Researcher: The target is a phosphoesterase from Bacteroidota.

Target sequence: MKKIGLLSDTHNWWDEKFAKYFSDCDEIWHAGDIGSMELALKFEALGKPFRAVYGNIDDSRVRAAYPETLRFTLEGVDVFMIHIGGSPGRYERKVQSILLMNPPKLFITGHSHILKVIFDKKINGLFINPGAAGKYGIHKVRTLLKFNLSEGNISDLDVIELHDES

Starting minibinder: MKLKFEKIKLDNGDEAVEILVYDENGNKYKLVEFEVIIEEKDDDDKMTDEELYEVLKESVKILGVKVTDEEFEKAFEEALK

Computed backbone of the complex, before any changes:
């Protein structure tokens, strides 16, 4: 069993609560728009496997260190992560053939800043957008996700709301 | 803890079932809207009741909701109305 901490769209905003809430996680996953290489290095310094993709606001240093997409299997769960992938019913064109011909069990995107968890029959899989963890934009709620992977299954998905002091 | 499945229509016209979890005081316990798409607009490939049952059972495990088989069956039957 592996416990996963998932976030996206930090936009160069570091919160000490990221380290706190993910302290019991085995891995940390970031679905893009990290914001800077300095922020990415803060995640790396936590001493856990850090899987990340770059997003549309990320600069050349971040894009050199992390790929546009990740495809991997962990605990029997086939995972596909990309920052701009769309959502069920309107997946981005660049991922449509992949989702049709080689659907993942877990498809993770960011970009929209909208927290969504959807089972999509068309891919026979779970779509997740963890929402935005950073302060950039007009959204009122910042979120982190945690869940378990074990023996091909996803379980115990938990949403953590981060509240602004103001 | 109380489990409810509710039929909804998404903005793009697709039909889905939302999984709702409430605490004993009637407050929403899980903050994420967990949706299962059952029928896409303009698509004949509708999820059968048997497929929906199995997917909802797996989805409850994903959410970590502890319910009895009787509680799950009641919520499922109510969603089919």
């Amino acid at each position: 069993m592996k416990k996963i901490g998932l976030l996206s769209d930090t936009h160069n905003w570091w919160d000490e609560k990221f380290a706190k809430y993910f302290s019991d996680c085995d891995e940390i996953w970031h679905a893009g728009d990290i914001g800077s290489m300095e922020l990415a290095l803060k995640f790396e310094a936590l001493g856990k496997p850090f899987r990340a993709v770059y997003g549309n606001i990320d600069d050349s240093r971040v894009r050199a260190a992390y790929p546009e997409t990740l495809r991997f299997t962990l605990e029997g769960v086939d995972v596909f992560m990309i920052h701009i992938g769309g959502s069920p019913g309107r997946y981005e064109r660049k991922v449509q053939s992949i989702l049709l011909m080689n659907p993942p069990k877990l498809f993770i995107t960011g970009h929209s800043h909208i927290l969504k968890v959807i089972f999509d029959k068309k891919i026979n899989g779970l779509f997740i957008n963890p929402g935005a963890a950073g302060k950039y934009g007009i959204h009122k709620v910042r979120t982190l996700l945690k869940f378990n992977l074990s023996e091909g299954n996803i379980s115990d998905l938990d949403v953590i709301e981060l509240h602004d002091e103001s | 803890m109380k489990l409810k499945f509710e039929k909804i229509k998404l903005d793009n016209g697709d039909e889905a079932v939302e999984i709702l979890v409430y605490d004993e005081n009637g407050n929403k316990y899980k903050l994420v809207e967990f949706e299962v798409i059952i029928e896409e607009k303009d698509d004949d490939d509708k999820m059968t009741d048997e497929e929906l049952y199995e997917v909802l059972k797996e989805s409850v495990k994903i959410l970590g909701v502890k319910v009895t088989d009787e509680e799950f069956e009641k919520a499922f039957e109510e969603a089919l109305k």

Modeller: All structures and binding effects here are computed, not measured.

Researcher: Is F34W/I62M/L63F bad news for binding?

Modeller: Yes, very bad news in the prediction, so the starting design remains the running best. Originally, binder Phe34 rests against target Val117 and Leu126. On the binder's helix, Ile62 nestles among target Leu126, Ile154 and Leu157, while its neighbour Leu63 only grazes the target. The mutant cannot be placed reliably. Larger rings may crowd this hydrophobic patch, but no single mutation can be blamed.

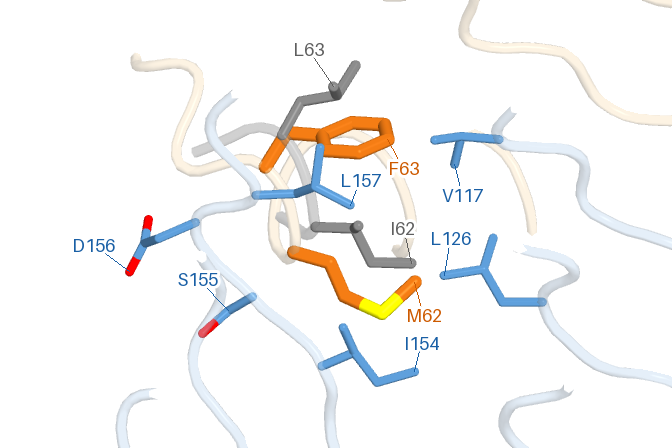
I62M/L63F overlaid on the earlier pose near target Leu126, Ile154 and Leu157, with old side chains gray, new ones orange and target residues blue. Dashes in these pictures mark polar contacts in a single prediction; the text counts only contacts that most of the models share.

Researcher: Explain what F34V/V36M does to binding.

Modeller: It severely impairs predicted binding and is dropped. Both positions lie on the binder's third strand, where Phe34 covers target Val117 and Leu126, and Val36 meets target Phe119. No dependable complex emerges. Valine may leave a hollow where the ring was, or the longer methionine may fit poorly.

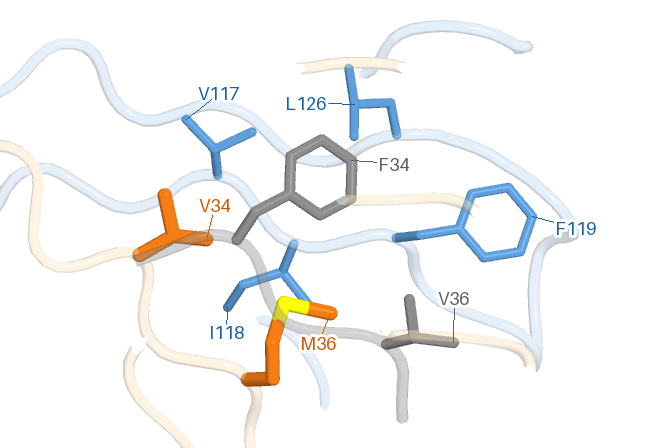
F34V/V36M beside target Val117, Phe119 and Leu126.

Researcher: Is it true, as my colleague thinks, that D14N binds more poorly than the running best?

Modeller: No, it is predicted to bind more strongly and becomes the running best. Asp14, on the binder's second strand, has no stable target contact, whereas the neutral asparagine brushes target Gly89. Binder Lys46 also loses a backbone hydrogen bond to target Lys121. These contacts don't explain the gain.

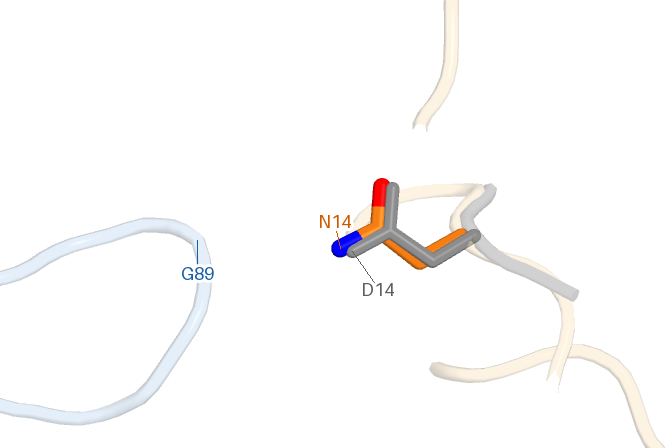
D14N near target Gly89.

Researcher: Would you keep I8Y/V32Y/I62F or drop it?

Modeller: Drop it; modelled binding suffers greatly. Ile8, on the binder's first strand, has no lasting contact, but binder Val32 sits in a loop against target Leu115, Val117 and Val159, and binder Ile62 fills the patch around target Leu126. With these aromatic replacements, the binder's placement becomes uncertain, perhaps because the rings at 32 or 62 are too bulky.

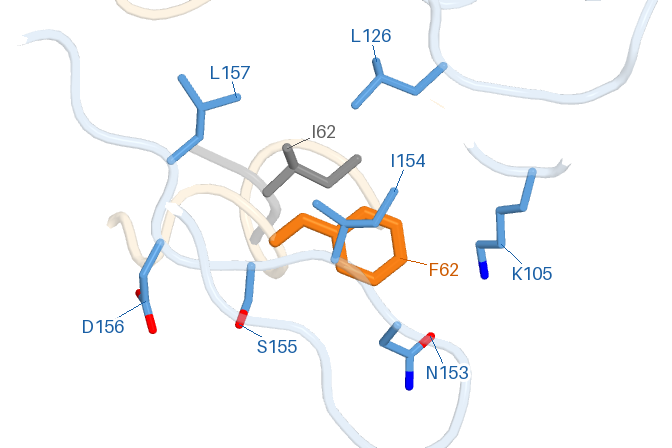
I62F overlaid on the earlier pose near target Leu126, Ile154 and Leu157.

Researcher: Does E35M/M47W/I62N outperform the running best?

Modeller: No, it is predicted to underperform badly and is discarded. Binder Glu35 pairs its backbone with target Val117 and Phe119, and binder loop residue Met47 leans on target Lys121. The mutant has no trustworthy bound arrangement. Burying polar asparagine in place of binder Ile62 is a plausible cost, though the other mutations may contribute.

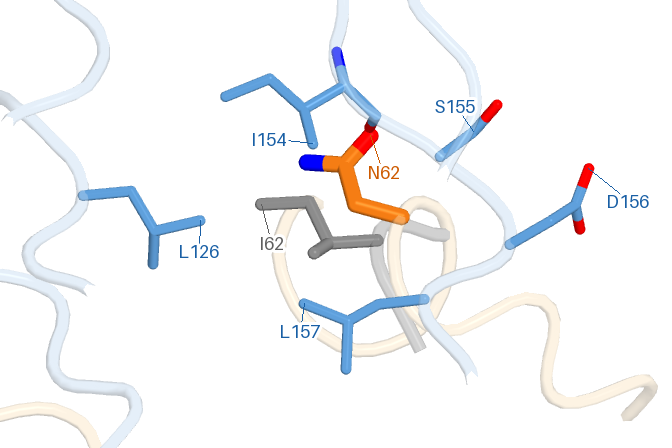
I62N overlaid on the earlier pose beside target Leu126, Ile154 and Leu157.

Researcher: Is K61Q harmful or helpful?

Modeller: Neither, by the prediction, so it isn't kept. Lys61, on the binder's helix, shares a backbone hydrogen bond with target Asp156, while glutamine only skims target residues 154 to 156. A new salt bridge from binder Glu58 to target Lys105 may compensate.

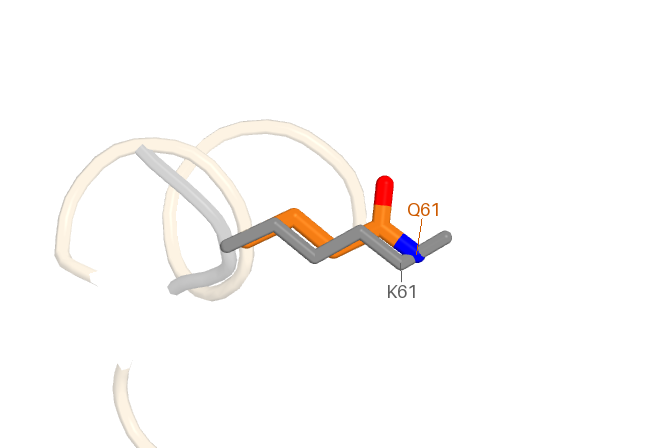
K61Q, with no target residue close enough to be drawn.

Researcher: Is E33N/D45E bad news for binding?

Modeller: No, the prediction is neither good nor bad, and the running best stays. Binder loop residues Glu33 and Asp45 form salt bridges with target Lys116 and Lys121, respectively. Both bridges vanish, and binder Asn33 merely grazes target Val117. These pairs seem dispensable, perhaps because water competes for their charges.

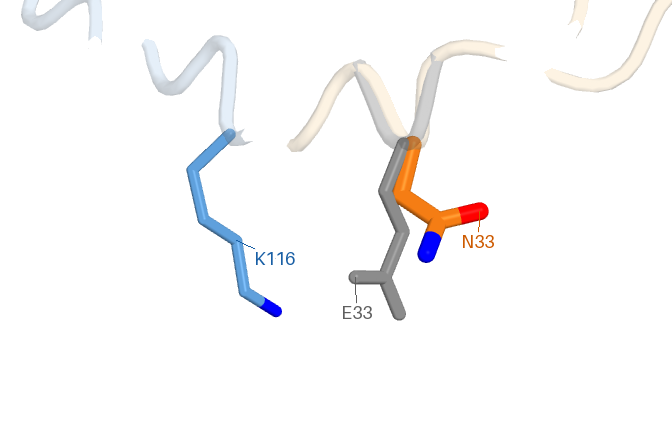
E33N beside target Lys116.

Researcher: Explain what L31Y/D43G does to binding.

Modeller: It leaves computed binding about the same and isn't carried forward. In the binder's loops, Leu31 rests on target Glu161, which tyrosine hardly touches, and glycine removes Asp43's salt bridge to target Lys122. Neither contact appears essential.

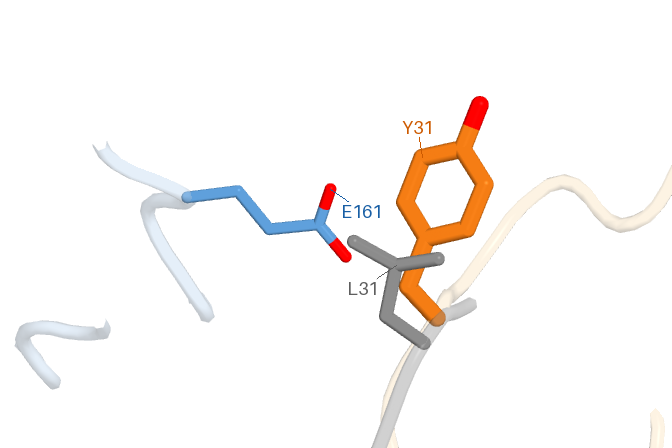
L31Y beside target Glu161.

Researcher: Does E35Y/I62L/G64K bind more poorly than the running best, as my colleague thinks?

Modeller: Yes, predicted binding is weaker, so it is dropped. Binder Tyr35 keeps the backbone pairing and adds packing against target Ile118. Binder Leu62 retains isoleucine's contacts and reaches target Ser155, while Lys64, in the following loop, presses on target Asp156, which glycine only brushed. Added contacts don't explain a loss; leucine's different branching or the removal of a flexible glycine might.

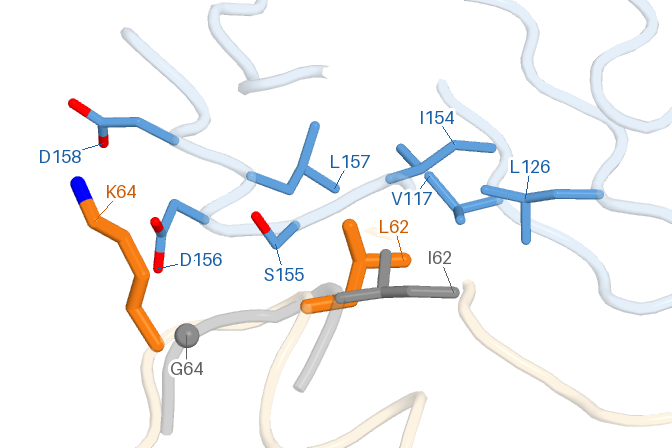
I62L/G64K near target Leu126, Ser155 and Asp156.

Researcher: Would you keep E35I/I37Q or drop it?

Modeller: Keep it; predicted binding improves, making this the running best. Both third-strand positions retain their backbone hydrogen bonds. Binder Ile35 gains packing against target Ile118, while Gln37 gives up isoleucine's contacts with target Pro88 and Ile118. Elsewhere, binder Met47 reaches target Phe119, and binder Glu58 gains a salt bridge as Asp43 and Glu51 lose theirs. A hydrophobic, strand-favoring residue plausibly suits position 35, but the two mutations' effects can't be separated.

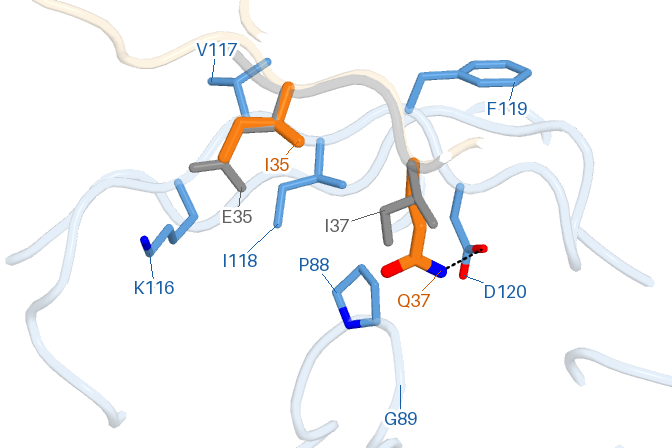
E35I/I37Q near target Pro88, Val117, Ile118 and Phe119.

Researcher: Does N12H/I35V/E40D outperform the running best?

Modeller: No, it underperforms in the model and is set aside. The shorter Val35 keeps the binder's strand pairing but loses target Ile118. In the binder's loops, His12 grazes target Arg90 instead of Pro88 and Gly89, and Asp40 bridges to target Lys122 while avoiding glutamate's closeness to the negative target Asp120. Binder Asp43 and Glu51 regain their salt bridges too, so lost packing or the histidine may outweigh better charge pairing.

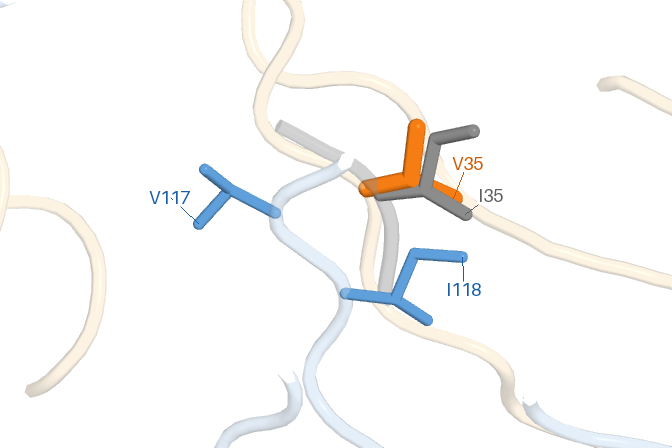
I35V beside target Val117 and Ile118.

Researcher: Is G64R harmful or helpful?

Modeller: Harmful, according to the prediction, so glycine stays. Where binder Gly64 scarcely meets the target, arginine forms salt bridges with target Asp156 and Asp158. However, it approaches the positive target Lys3, and binder Glu58 loses its bridge to target Lys105. Repulsion or reduced loop flexibility could account for both this and the earlier lysine-containing mutant.

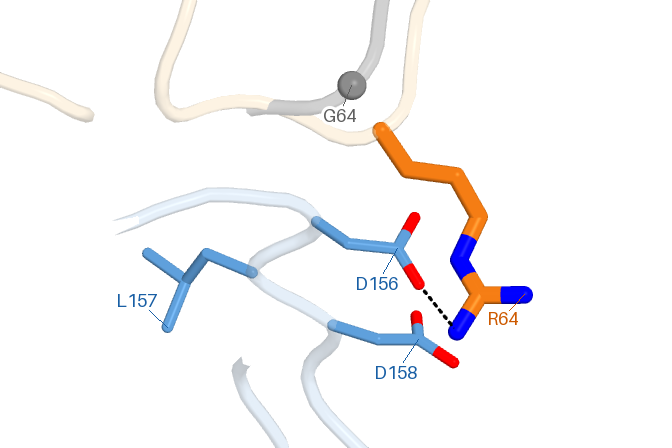
G64R beside target Asp156, Leu157 and Asp158.

Researcher: Is E39K bad news for binding?

Modeller: No, neither good nor bad as computed, and it isn't kept. Position 39, on the binder's third strand, makes no consistent target contact with either charge, which probably explains its tolerance despite some contacts shifting elsewhere.

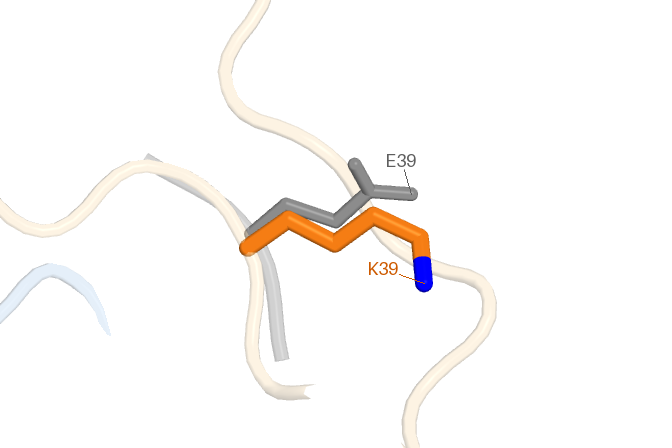
E39K, with no target residue near enough to be drawn.

Researcher: Explain what V32I/I35Y/E40D does to binding.

Modeller: It enhances predicted binding and becomes the running best. Binder Ile32 keeps target Val117 and Val159 and, being slightly larger, also reaches Leu157. Binder Tyr35 preserves the packing on target Ile118 that valine lost, and binder Asp40 again trades a nearby like charge for a bridge to target Lys122. Binder Asn12 also gains a hydrogen bond to the backbone of target Pro88. Fuller packing and better charge matching may act together, but Tyr35 and Asp40 each appear in a losing mutant too, and Ile32 is never tested alone.

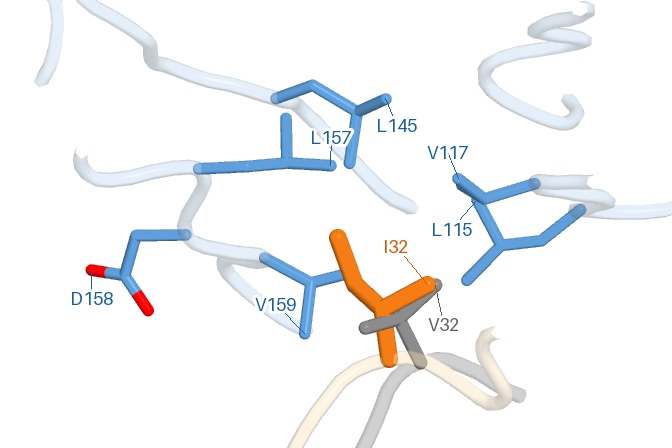
V32I among target Val117, Leu157 and Val159.

Researcher: My colleague thinks V55T binds more poorly than the running best. Is that true?

Modeller: No, expected binding is comparable, and valine stays. On the binder's helix, both residues lie against target Phe119. Threonine has nearly valine's shape, which apparently suffices despite its hydroxyl.

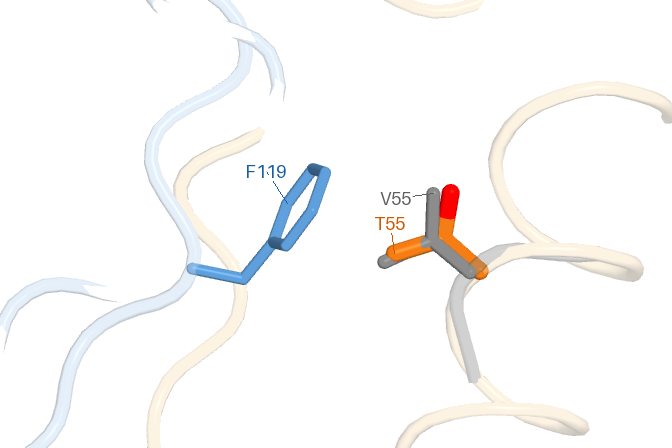
V55T beside target Phe119.

Researcher: Which design is best overall?

Modeller: The one carrying D14N/V32I/E35Y/I37Q/E40D. It is predicted to bind far better than the start, with a confidently modelled interface.

Final sequence: MKLKFEKIKLDNGNEAVEILVYDENGNKYKLIEFYVQIEDKDDDDKMTDEELYEVLKESVKILGVKVTDEEFEKAFEEALK

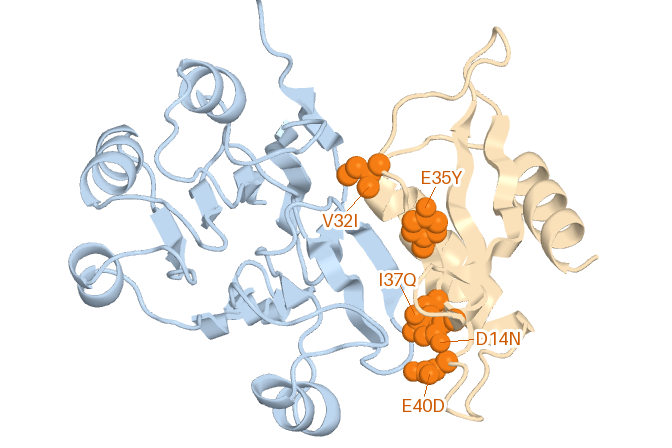
The final complex, with the target pale blue, the binder pale orange and side chains that differ from the start as orange spheres.

Researcher: What does this target want from a binder?

Modeller: The predictions favor a strand whose backbone, at binder positions 35 and 37, pairs with target Val117 and Phe119. At 35, they favor a side chain that reaches target Ile118, such as isoleucine or tyrosine, while 37 can be polar: the final glutamine hydrogen-bonds to target Asp120.

Around that strand, they favor closely fitted hydrophobic residues. Binder Ile32, Phe34 and Ile62 together cover target Val117, Leu126, Ile154, Leu157 and Val159, while binder Val36, Met47 and Val55 surround target Phe119. Asparagine is preferred to aspartate at binder position 14, and aspartate at 40 appears to suit target Lys122.

They argue against long positive side chains in place of binder Gly64, and against sharply changing the size or polarity of binder positions 32, 34 and 62, though that evidence comes from combined mutations. Loop salt bridges seem secondary: several can go with little predicted effect, and adding more doesn't ensure a gain.